The binder, a nanobody, covers a patch of strands and loops on an FHA domain-containing protein, where exposed aromatic rings lie among acidic side chains.

Target: MSVTFVMEFSDGQRVESSGSGVVGRNPVVHTPGTEFDDPASVELITVADDAKSVSRTHLAFGRYDDVFWVMDLGSANGTTITYPGEGTFACDPNTRHEVDPGSIVRFGNSSFVLSRR

Starting binder: EVQVVESGGGLVQPGGSLRLSCAASGFTFSFSGYTVAWYRQAPGNQHERVAIITDSGQTRYRDSVKGRFTISRDNAKNTGYLQMNSLKSEDTAVYYCATAFKGASLPFDYRRYWGQGTQVTVSS

Numbering is sequential along each chain, with no antibody scheme. The binder's CDR2 meets target Y83, E86, F89 and D92, while CDR3 spreads across target Y64, W69, R96, E98 and the loop around E35. All structures and binding changes here are computed predictions, not laboratory measurements.

## Candidate 1

When you put R60→W, A104→L and Y110→Q into the starting binder, predicted affinity falls sharply. Binder R60 had formed a salt bridge with target E86 and rested against Y83 and F89. Binder Y110 had lain against target Y64, W69 and R96 and hydrogen-bonded to E98, while binder A104 made only light contact. The variant cannot be placed reliably, so its contacts are unknown. The start remains the working design.

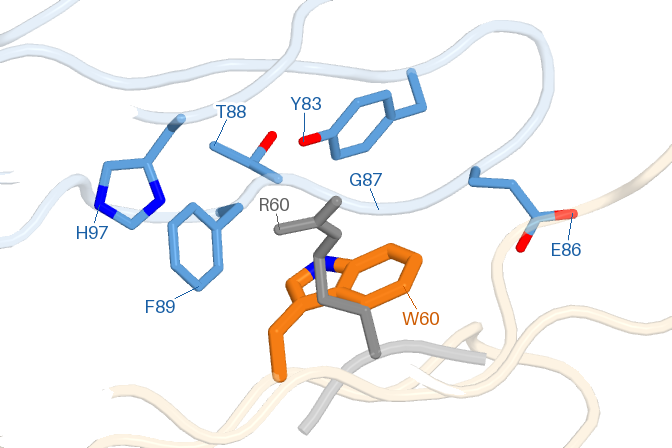
R60→W near target Y83, E86 and F89, with the old side chain gray, the new one orange and target residues blue. Only one of the repeated predictions is pictured each time, with dashes for its possible hydrogen bonds; a bond that most other predictions lack is treated as absent in the text.

## Candidate 2

Following R60→K, F108→Y and Y110→F, the complex shows greatly impaired predicted binding. No dependable pose emerges, conservative as the edits look. Lysine keeps the charge but lacks arginine's flat guanidinium group for packing against target Y83 and F89. Phenylalanine lacks the hydroxyl for bonding to target E98, and binder position 108 gains one near target R96. Any of these could matter.

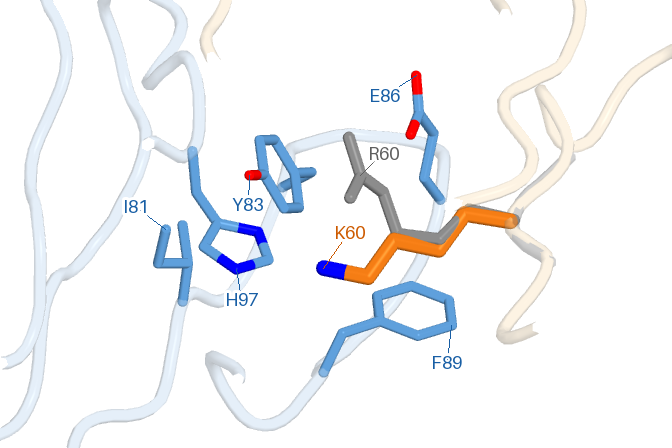
R60→K, laid onto the earlier pose, near target Y83, E86 and F89.

## Candidate 3

The predicted effect of Q58→K and Y110→G, judged against the working design, is an improvement in binding. Binder K58 keeps glutamine's contacts with target F89 and the A90 backbone, and adds a salt bridge to D92. Binder G110 gives up tyrosine's packing and hydrogen bond, and binder L106 leaves target R96, but binder F108 now reaches target W69. The new charge pair and repacking may together outweigh the lost ring. Both edits carry forward.

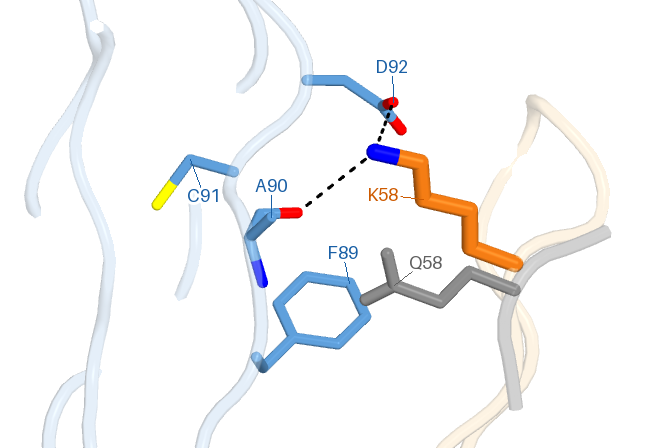
Q58→K beside target F89, A90 and D92.

## Candidate 4

When you put L106→N, F108→L and R111→V into the binder, expected affinity drops steeply. Binder F108 had been seated against target Y64, W69 and R96, and binder L106 against target E35, while binder R111 only grazed the surface. Losing the aromatic ring is a plausible cause, but the new pose is too uncertain to tell.

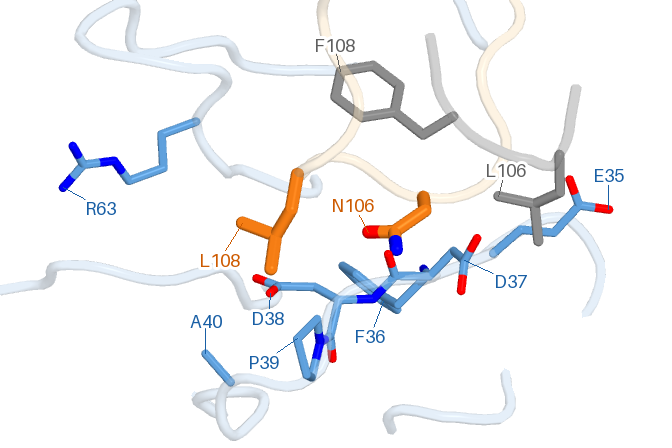
L106→N and F108→L, laid onto the earlier pose, near target E35, F36 and D37.

## Candidate 5

Following R60→W and R111→G, modelled binding is much weaker. No reliable placement emerges. Tryptophan cannot replace arginine's salt bridge to target E86, and glycine may loosen CDR3. Since binder R111 only brushed target Y64, position 60 is the likelier source of the loss.

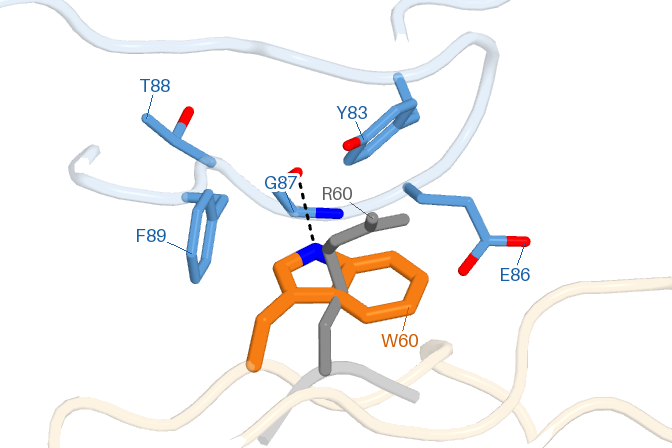
R60→W beside target Y83, E86 and F89.

## Candidate 6

The effect of P107→V and F108→W is a reduction in predicted binding. Binder V107 sits more closely against target D37 than proline did. However, binder W108 merely skims target R96, where phenylalanine had engaged Y64, W69 and R96, and binder K58 slips off target F89. The larger ring may not fit this surface.

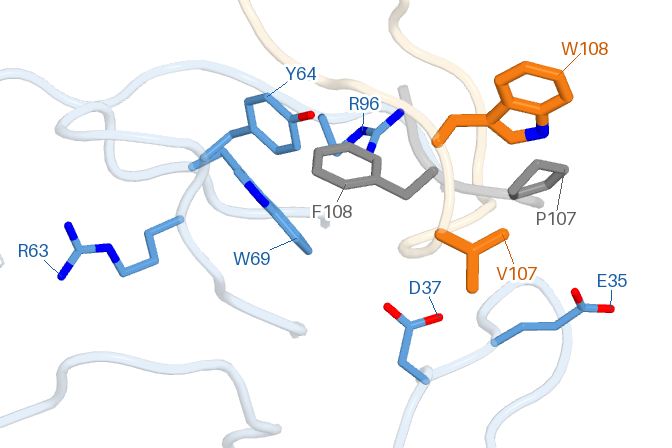
F108→W and P107→V near target D37, Y64, W69 and R96.

## Candidate 7

When you put K102→T, A104→M and P107→L into the binder, predicted affinity rises greatly. Where alanine hardly reached the surface, binder M104 nestles against target T34, E35, W69 and M71. Binder T102 trades lysine's packing against target R96 for contact with T95 and a backbone hydrogen bond to R96. Binder L107 makes no lasting contact, and binder F108 leaves target W69. Flexible, nonpolar methionine and the backbone pairing probably help, though neither is isolated. All three edits join the working design.

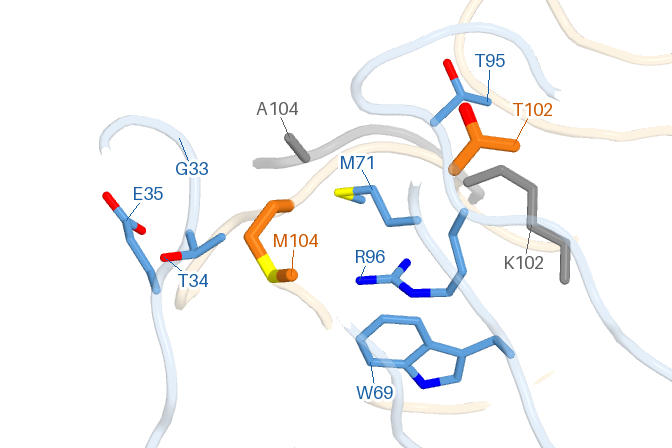
K102→T and A104→M with target T34, E35, W69, M71, T95 and R96.

## Candidate 8

Following T59→M and A100→P, the complex shows severely impaired computed binding. Binder M59 loses threonine's faint contact with target F89, while binder P100 presses on target Y64, which alanine only grazed. Further along CDR3, M104 trades target M71 for N94, and binder S105 and L106 gain contacts. Proline's constrained backbone may reshape the loop unfavorably, but the contacts alone do not explain so large a loss.

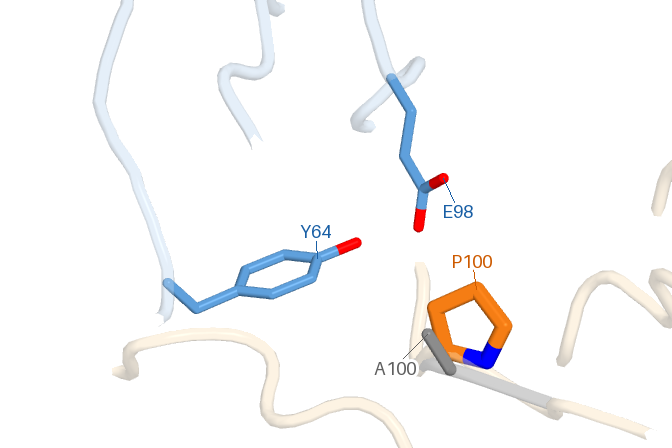
A100→P beside target Y64 and E98.

## Candidate 9

Judged against the working design, T54→L, M104→S and R111→L reduce predicted binding. Binder S104 hydrogen-bonds to the target G33 backbone and still meets M71, but gives up T34, E35 and W69. Binder positions 54 and 58 both lose their packing against target F89, and binder F108 comes away from target Y64 and R96. The added hydrogen bond seems a poor exchange for that packing.

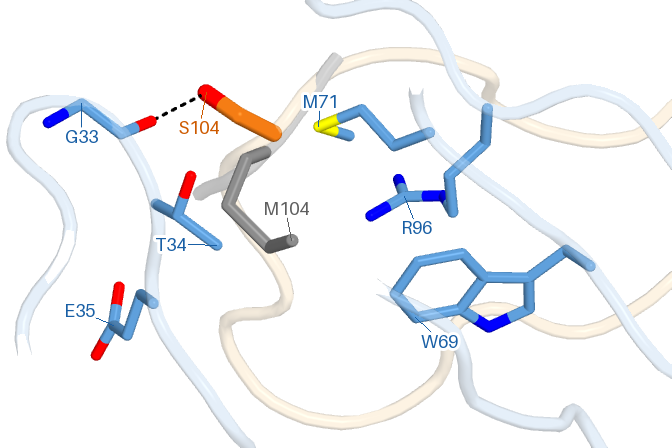
M104→S among target G33, T34, E35, W69 and M71.

## Candidate 10

When you put R60→Y and R111→N into the binder, modelled affinity falls sharply. The variant has no trustworthy pose. Binder R60 had combined packing, a hydrogen bond to target Y83 and the salt bridge to E86, whereas binder R111 was peripheral. Tyrosine offers a flat face without the charge, which may be insufficient here.

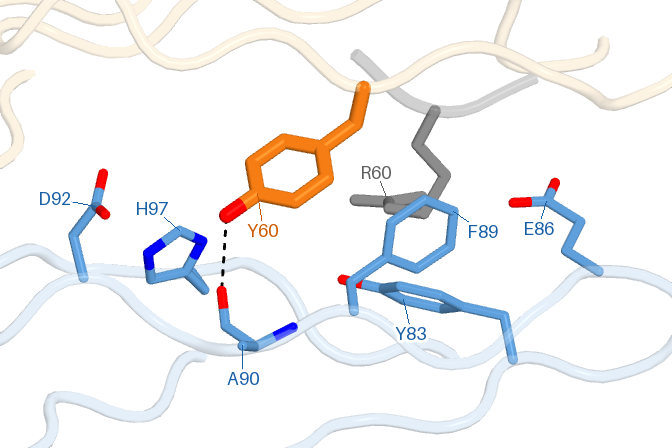
R60→Y near target Y83, E86 and F89.

## Candidate 11

Following T102→L, M104→D and L106→Y, predicted binding is greatly impaired. Binder L102 keeps the backbone bond to target R96 but leans on E98 instead of T95. Binder D104 abandons methionine's contacts, binder Y106 scarcely reaches target E35, and binder K58 loses its bond to target A90. A short, charged aspartate is probably ill suited to a partly nonpolar site bordered by acidic target E35.

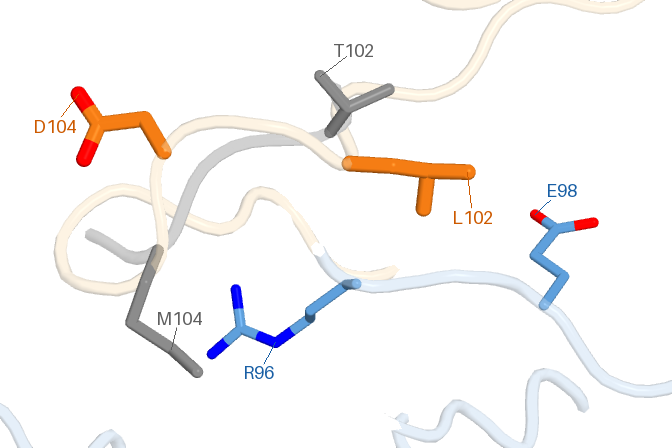
M104→D and T102→L near target R96 and E98, with the old binder laid onto the new pose.

## Candidate 12

The computed effect of D55→S, G103→L and R111→G is weaker binding. Binder S55 removes a like-charge pairing with target D92, which in principle should help. Yet binder L103 loses glycine's backbone bond to target R96, and binder F108 no longer packs against target Y64 or R96. Glycine at 103 may permit a loop shape that leucine disfavors.

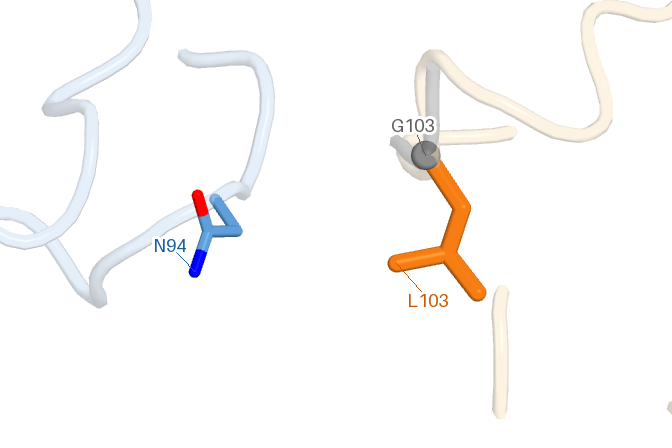
G103→L beside target N94.

## Candidate 13

When you put T102→E, M104→N and R112→N into the binder, expected affinity falls a long way. The variant cannot be positioned with confidence. It lacks both methionine's nonpolar reach and the salt bridge from binder R112 to target E98, and it adds negative charge facing an acidic surface. Each could contribute.

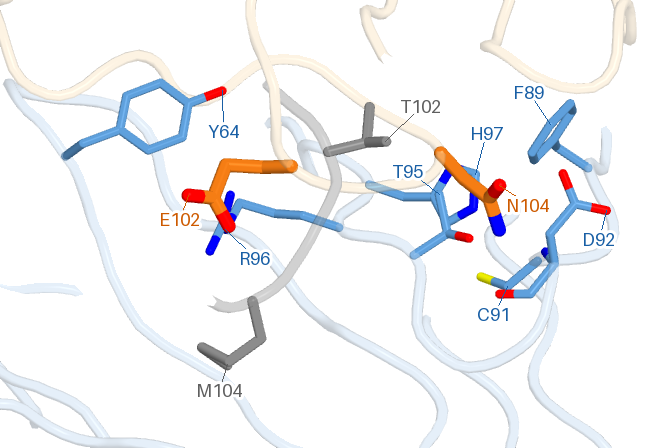
M104→N and T102→E, laid onto the earlier pose, near target D92, T95 and R96.

## Candidate 14

Following A100→G and F101→R, the complex shows much poorer predicted binding. Binder A100 had lightly touched target Y64 and E98, and the backbone of binder F101 had bonded to target R96. Added flexibility and a lost ring may unsettle CDR3, but there is no dependable pose to check this against.

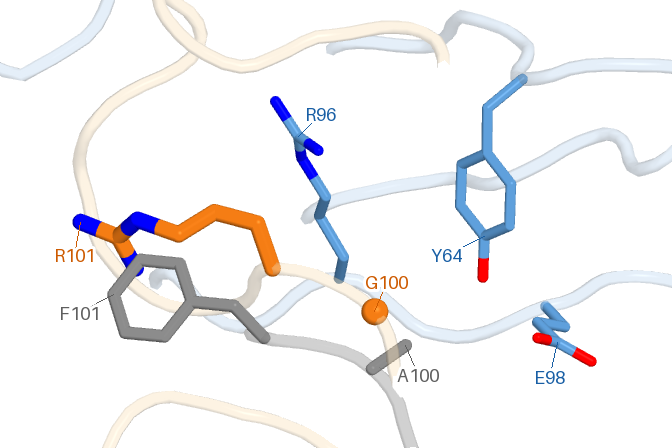
A100→G and F101→R near target Y64, R96 and E98.

## Candidate 15

The effect of D55→W, T102→Y and F108→W is a large reduction in modelled binding. Binder W55 only skims target D92 and T95. Binder Y102 stays against target T95 but loses the backbone pairing with R96. Binder W108 and S105 gain backbone bonds to target R96, yet phenylalanine's packing is gone and binder L106 no longer rests on target E35. The bulkier rings seem to spoil a close fit.

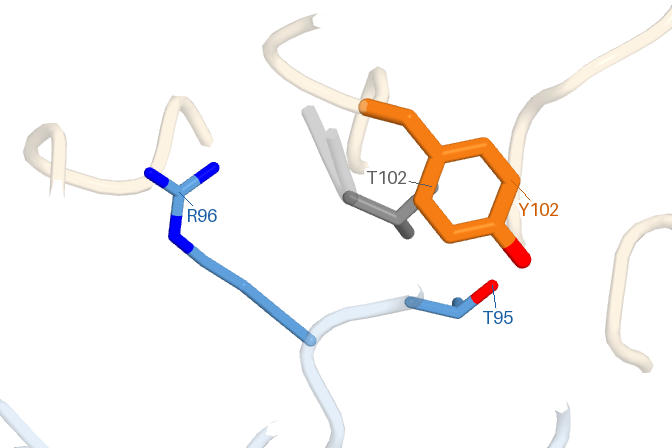
T102→Y beside target T95 and R96.

## Candidate 16

When you put D55→E and A100→R into the binder, predicted affinity drops heavily. Binder E55 hydrogen-bonds to target T95 and binder R100 forms a salt bridge with target E98, both new interactions, while binder R112 loses target V67. These mostly favorable-looking contacts do not explain the result, although two arginines may crowd the same acid.

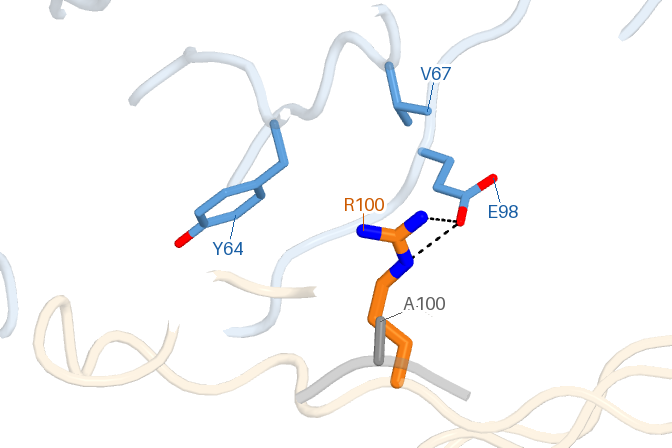
A100→R near target Y64, V67 and E98.

## The final design

Candidate 7 ranks highest, carrying Q58→K, K102→T, A104→M, P107→L and Y110→G. Its predicted binding is far better than the start's, with moderate confidence in the modelled interface.

Final binder: EVQVVESGGGLVQPGGSLRLSCAASGFTFSFSGYTVAWYRQAPGNQHERVAIITDSGKTRYRDSVKGRFTISRDNAKNTGYLQMNSLKSEDTAVYYCATAFTGMSLLFDGRRYWGQGTQVTVSS

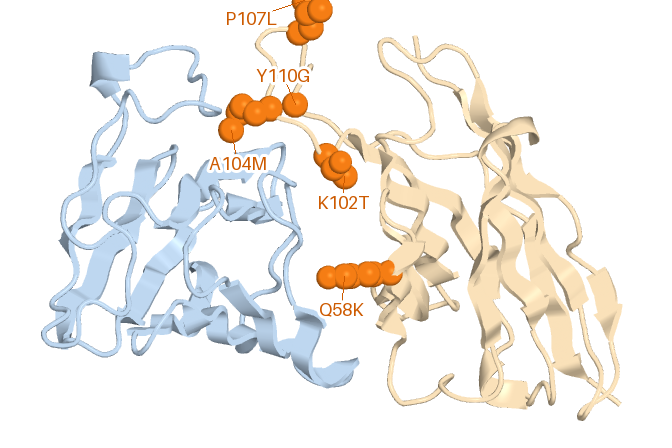
The final complex, with the target pale blue, the binder pale orange and side chains that differ from the start as orange spheres.

## What this target wants

In CDR2, the predictions favor long, positive side chains that lie against target F89 and reach an acid: binder K58 for target D92, and binder R60 for target E86. Every candidate replacing R60 fares far worse, though none changes it alone. Binder R49 and R112 add salt bridges elsewhere.

In CDR3, they favor a flexible, nonpolar methionine at 104 against target W69 and M71, and phenylalanine at 108 against target Y64 and R96. Compact binder residues A100, T102 and G103 appear to suit the stretch whose backbone bonds to target R96. A ring at binder 110 is dispensable, at least alongside K58.

With the caveat that edits always come in groups, the predictions argue against short polar residues at binder 104, tryptophan at 108, bulky replacements for T102 or G103, and proline, glycine or arginine at 100.